The target is the transcription antitermination protein NusB from Mycoplasmatota, possibly a single domain of it.

Target sequence: MTQTTNKKYPFSKRRIHRMELVSLIYTYELFDSKINTNEIFASYNLSSEQITILEAIEKKYEILQKLIINFIGQNWTWTRILPLIRSILLLGTWELLITDNKIVIDEMVSMTKDYTLENDNEYKFVNAVLDKINQFYEDENLKAYKKTIKNPKTLKEV

Starting minibinder: MEELIKLAEGMIKDPENSEKVKEAAKELIKALKALKENKSEENIEKVKKVLHELAKEMLKDLITSEDEEEIQKTMAILQKIQDSVEEVINQ

Predicted starting complex, target first:
């Protein structure tokens, strides 16, 4: 097998951090095991932002999973979603609360394309699901929650 | 069916549930009673739609909650409702 990879575009630090998070989540999704941040943090040097994201995903895992299931349509079940795609959706679903929605969706779709073949449609599935979740997050109570987790100083001034 | 309706009625009485969750639970009860009277494709589809809306409202409250015990309780209720509806629709 001949693989020629003369050069790759450098990934941004944030993209590398996302790829690392997806890879870590993927390990647990592949074996249908619960994310264990204590195990991860004992073995990996992660940024404080990565730690915060993984702790949130571990804590809210069942909620995130149910939210994704709610938007995947009648023909899909959680177990039919490839573990890697589950991992991208889990991270994307959380990041839509803390990062600009277009940035998150573009990054998750791009990552999906990088991991799949040209004639695969997984990136379209990821885009559709995250877009619906983004619309779900446009609720006024969730907008207030977004501000709380991005800027905790706002709570103290009320 | 009767157990499912009682579960939804309990959600309406629980003061910890938001008004939107209680309203969606009322719509689910109405759709379930209609399905009990006449199991038609229209009534099945109505139950599916109102369950979808109930799940959305419960998930909005869940995503913002920090109370682990309340999260576990509410997730279990949601799962039980979804499983029970699937049984009712498929039988």

All structures and outcomes here are computed predictions, and none has been confirmed by experiment.

What does Glu9Lys + Gln79Glu do to the starting design, our first template?

Result: Predicted affinity is about the same, so the template stays. Binder position 9, in helix 1, has no steady target contact either way. In helix 4, Gln79 hydrogen-bonds to target Lys66, whereas Glu79 only grazes it despite their opposite charges.

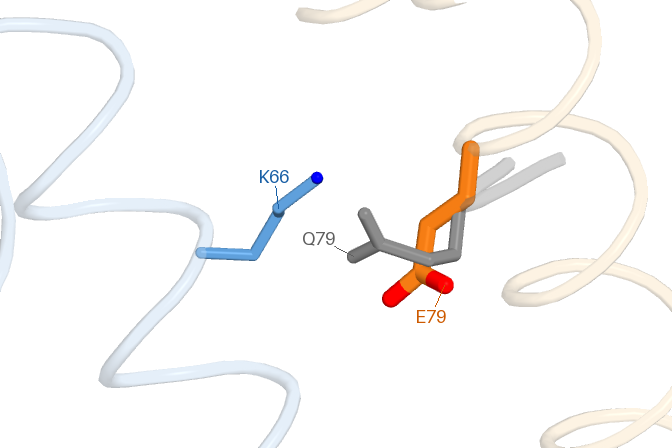
Gln79Glu beside target Lys66, with the old side chain in gray, the new one in orange and target residues in blue. Each close-up shows one of several predicted models, with close polar atoms joined by dashes; some don't hold up in repeat predictions, and the text doesn't count them.

What happens with Thr64Tyr, in the binder's loop between helices 3 and 4?

Result: The modelled interaction gets much weaker, and the mutation is dropped. Thr64 rests against target Tyr145, but with tyrosine the binder cannot be placed reliably. The large ring may not fit there.

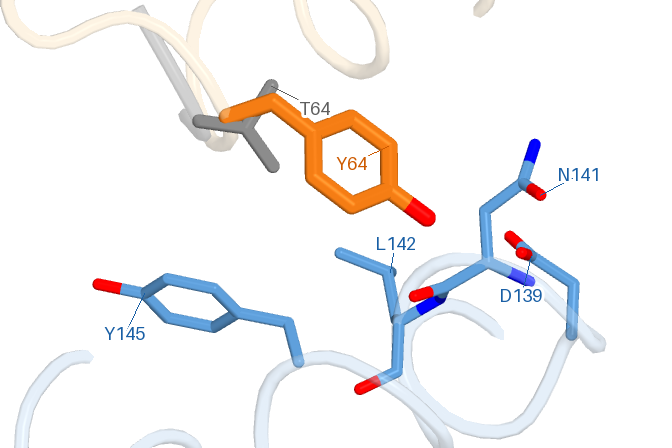
Thr64Tyr with target Asp139, Asn141, Leu142 and Tyr145.

How does Glu66Pro + Glu68Lys fare?

Result: Predicted affinity decreases sharply, and the template is unchanged. The binder's loop residue Glu66 forms a salt bridge with target Lys59, which Glu68 in helix 4 just brushes. The variant has no dependable binding position. Removing both negative charges and adding a positive one near that lysine could explain this, as could proline's constraint on the loop.

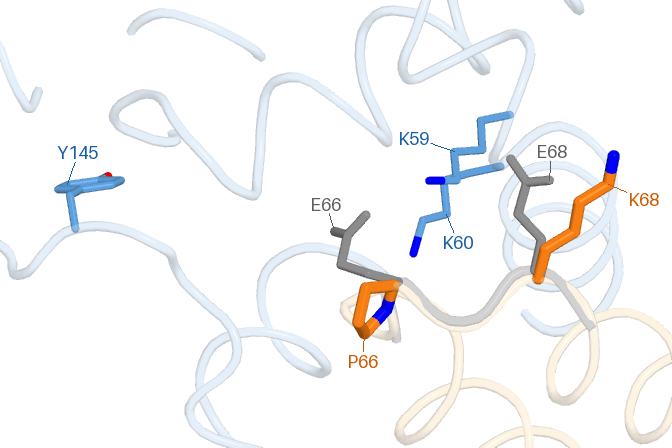
Glu66Pro + Glu68Lys with target Lys59, Lys60 and Tyr145.

What comes of Ser65Glu + Gln82Tyr?

Result: The modelled interaction holds roughly steady, and neither mutation is kept. Binder position 65, in the loop, retains its hydrogen bond to target Lys60, a backbone bond that needs no particular side chain. In helix 4, Gln82's hydrogen bond to target Lys66 gives way to a glancing contact between Tyr82 and target Asn70. New contacts from binder Glu66 and Glu68 may offset that loss.

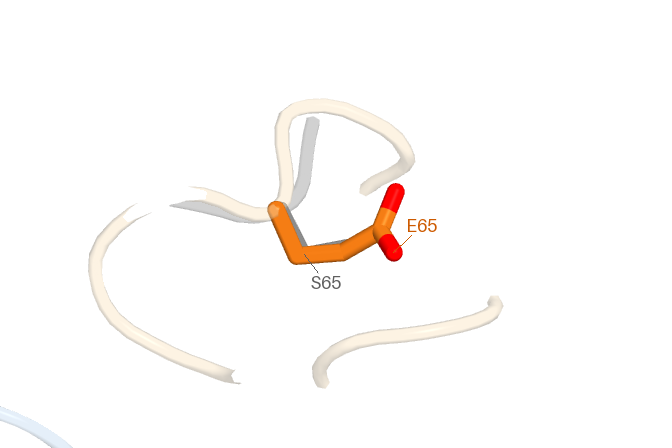
Ser65Glu, with no target residue near enough to be drawn.

What is the effect of Lys48Arg + Thr64Pro?

Result: Predicted affinity increases, and this variant becomes the template. Neither side chain at binder position 48, in helix 3, touches the target steadily. Pro64 lies against target Tyr145 as threonine did, while binder Ile63 shifts from target Ile63 and Leu97 to Phe136 and Tyr145. Proline may stiffen the loop and suit the aromatic ring, but its contribution cannot be separated from the arginine's.

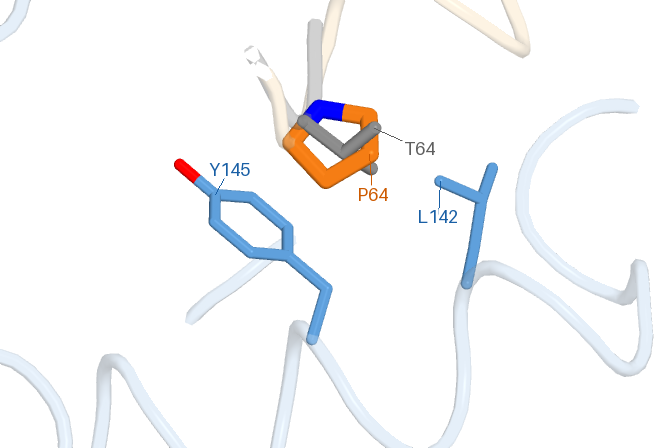
Thr64Pro with target Leu142 and Tyr145.

How does the template respond to Leu62Ala, in helix 3?

Result: The modelled interaction becomes far weaker, so leucine stays. Binder Leu62 packs against target Ile63, whereas alanine makes no lasting contact. The binder shifts, and its Gln82 loses the hydrogen bond to target Lys66. Leucine's hydrophobic bulk probably helps seat the helix.

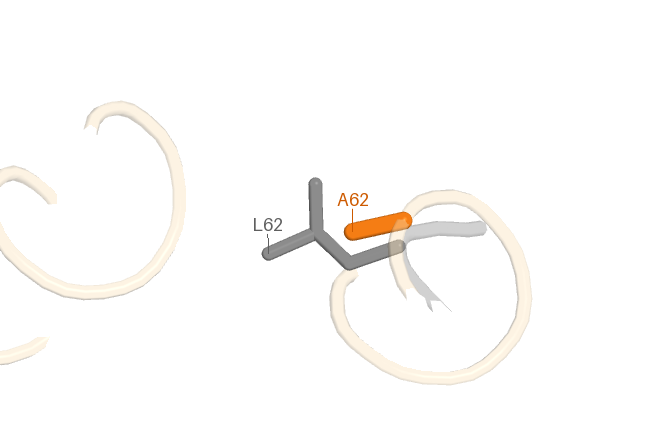
Leu62Ala, with the old binder laid onto the new pose and no target residue close enough to draw.

What about Ile63Met, at the end of the binder's helix 3?

Result: The modelled interaction gets stronger, and Met63 joins the template. Both side chains touch target Leu142 and Tyr145, and the backbone hydrogen bond to target Lys60 persists. Methionine gives up target Phe136 but reaches target Ile63, Leu97 and Tyr137. A side chain that does not branch next to the backbone seems to fit this hydrophobic pocket better.

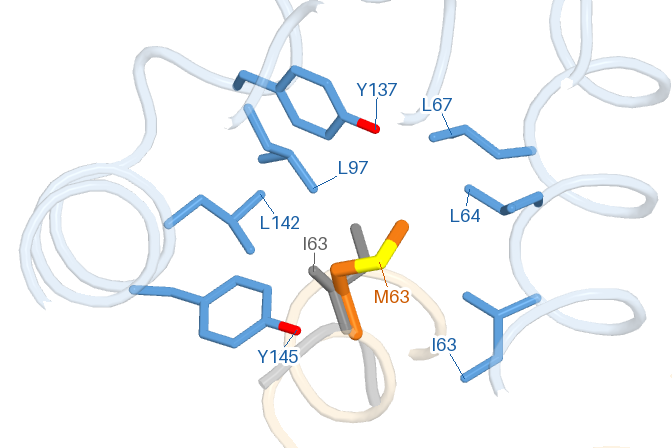
Ile63Met among target Ile63, Leu97, Tyr137, Leu142 and Tyr145.

What does Ala55Thr + Glu68Asp do?

Result: Predicted affinity hardly moves, and the template remains. In the binder's helix 3, Thr55 packs against target Asn70, which alanine only skimmed. Asp68 forms a salt bridge with target Lys59, where Glu68 had no steady contact in this template. The contacts do not explain why these additions bring no gain.

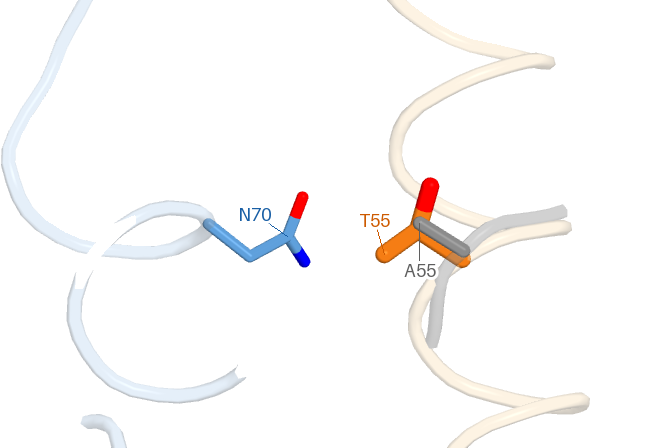
Ala55Thr beside target Asn70.

Where does Arg48Val + Ser65Asp lead?

Result: There is a large decrease in predicted affinity, and both mutations are discarded. In the template, binder Arg48 lightly touches target Gln74, and Ser65 makes the backbone hydrogen bond to target Lys60. The variant's placement is too uncertain to read contacts from. Glutamate was tolerated at position 65 in round 4, so negative charge alone is an unlikely cause, and either mutation could be responsible.

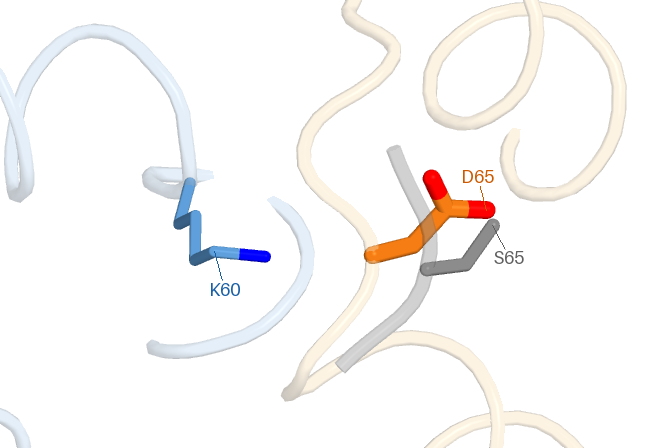
Ser65Asp beside target Lys60.

What happens with Met63Leu + Met75Leu + Leu78Tyr?

Result: Predicted affinity increases, and all three enter the template. Binder Leu63 keeps methionine's pocket contacts. In helix 4, Leu75 likewise keeps those with target Glu62, Ile63 and Lys66. Tyr78 packs against target Lys66, which Leu78 no longer touched steadily. Elsewhere, binder Pro64 gains target Leu142, while Ile71 and Gln82 lose contacts. An aromatic ring suits lysine's long carbon chain, and leucine has less flexibility to lose than methionine, but no single mutation can be credited.

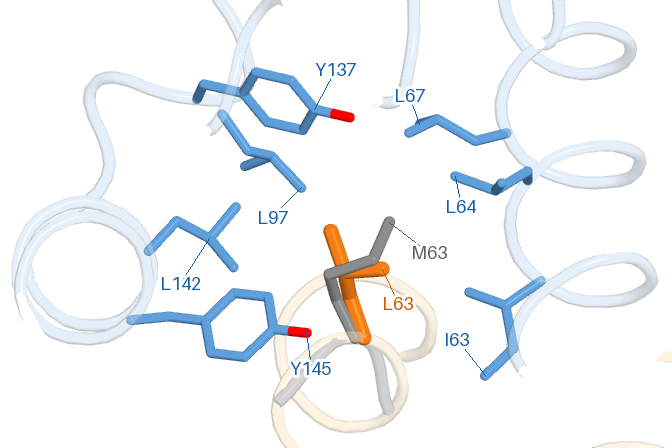
Met63Leu among target Ile63, Leu97, Tyr137, Leu142 and Tyr145.

How does His52Ala + Pro64Ser compare with the template?

Result: The modelled interaction gets weaker, and the pair is set aside. His52, in the binder's helix 3, hydrogen-bonds to target Asn70, including its backbone, and packs against Asn70 and Phe71. Alanine loses all of this. Ser64 keeps target Tyr145 but loses Leu142. Either loss could matter, and new contacts from binder Leu59 and Leu63 evidently do not compensate.

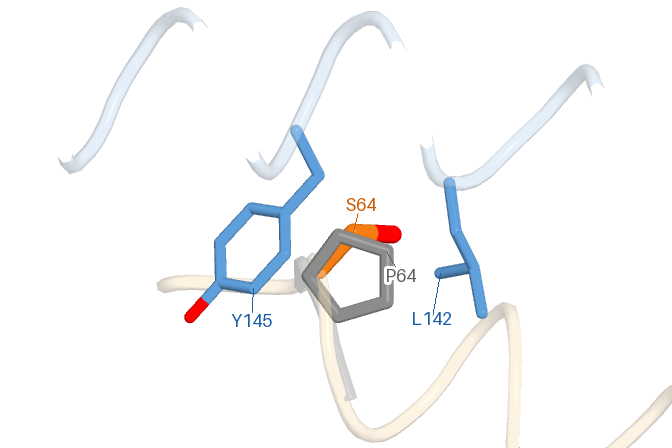
Pro64Ser with target Leu142 and Tyr145.

What follows from Arg48Tyr + Leu63Ile + Tyr78Leu?

Result: Predicted affinity decreases, so the template stands. Binder Tyr48 packs against target Gln74, as arginine now does. Isoleucine at binder position 63 trades target Ile63 and Leu97 for Phe136, and Leu78 only grazes target Lys66. The poorer reach into the pocket agrees with round 7, though the other mutations may contribute.

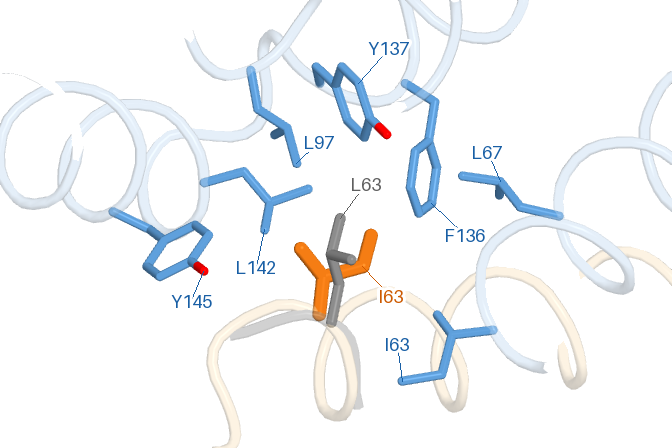
Leu63Ile among target Ile63, Leu97, Phe136, Tyr137, Leu142 and Tyr145.

What does His52Val do by itself?

Result: It makes the modelled interaction weaker, and histidine is retained. Binder Val52 has a backbone hydrogen bond to target Asn70, but loses histidine's side-chain bonding and its packing against target Asn70 and Phe71. As with alanine, the likely shortcoming is the lack of a ring that can both pack and hydrogen-bond.

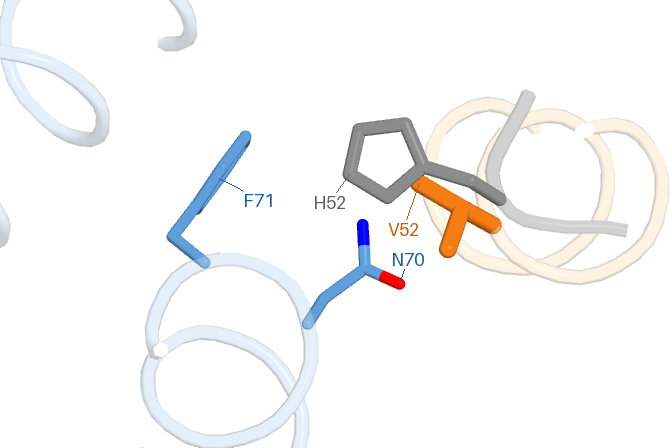
His52Val with target Asn70 and Phe71.

What is the outcome of Glu45Lys + Lys56Leu + Pro64Glu?

Result: Predicted affinity decreases, and none is adopted. In the binder's helix 3, Lys45 loses glutamate's faint contact with target Gln74, while Leu56 keeps target Phe71 and Phe136 and adds Asn70. Glu64 holds target Leu142 but loses Tyr145. Binder His52 also loses Phe71 and its bond to the Asn70 backbone, and binder Glu57 comes near the like-charged target Glu140. These side effects may outweigh the added packing.

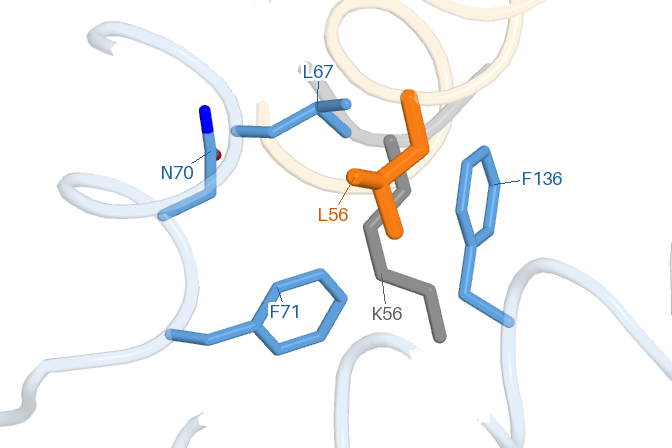
Lys56Leu with target Leu67, Asn70, Phe71 and Phe136.

How does Glu66Arg fare in the binder's loop?

Result: The modelled interaction gets much weaker, and glutamate stays. Binder Glu66 forms the salt bridge with target Lys59, and with arginine no reliable binding position emerges. Lost attraction and new repulsion are plausible causes, consistent with round 3, which also removed this charge.

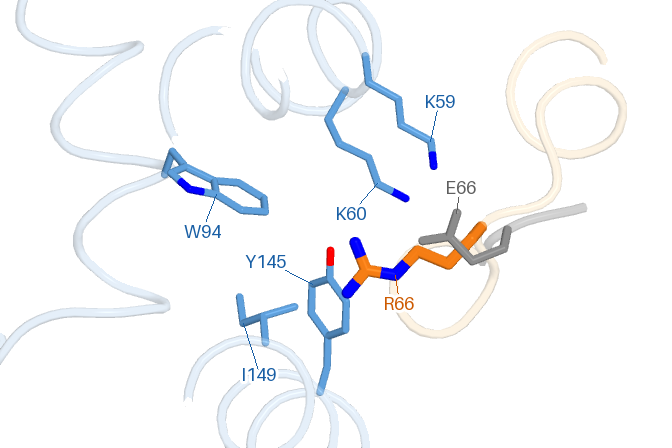
Glu66Arg, laid onto the template's pose, with target Lys59, Lys60, Trp94, Tyr145 and Ile149.

The best design is the round 10 template, carrying Lys48Arg + Ile63Leu + Thr64Pro + Met75Leu + Leu78Tyr relative to the start. Its predicted affinity is far higher, and its interface is modelled with confidence.

Final sequence: MEELIKLAEGMIKDPENSEKVKEAAKELIKALKALKENKSEENIEKVRKVLHELAKEMLKDLLPSEDEEEIQKTLAIYQKIQDSVEEVINQ

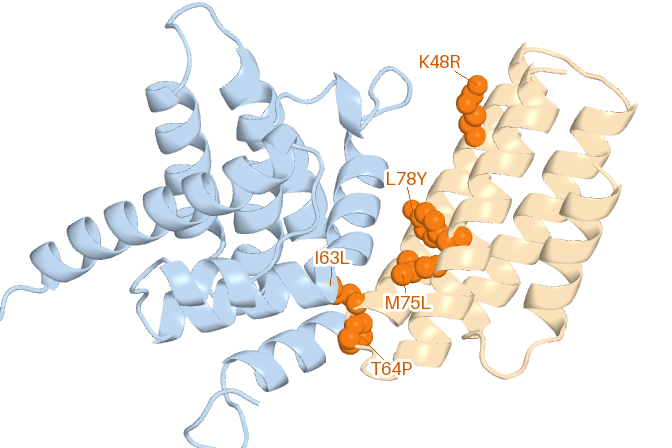
The final complex, with the target in pale blue, the binder in pale orange and side chains that differ from the start as orange spheres.

The predictions favor a hydrophobic center: leucine at binder position 62 against target Ile63, and leucine or methionine at 63 in the pocket lined by target Ile63, Leu97, Tyr137, Leu142 and Tyr145. Around it, they favor binder His52 against target Asn70 and Phe71, and Glu66 paired with target Lys59. Binder Pro64 on target Leu142 and Tyr145, and Leu75 and Tyr78 along target Lys66, belong to the best design but were introduced only in combinations. Binder Leu59 on target Lys66 and Leu67, and binder Lys60 paired with target Asp139, also contribute contacts but were never varied.

The predictions argue against shrinking binder Leu62, returning to isoleucine at 63, placing tyrosine at 64, swapping His52 for a small nonpolar residue or reversing the charge at 66. Extra contacts at the edge do not necessarily increase predicted affinity.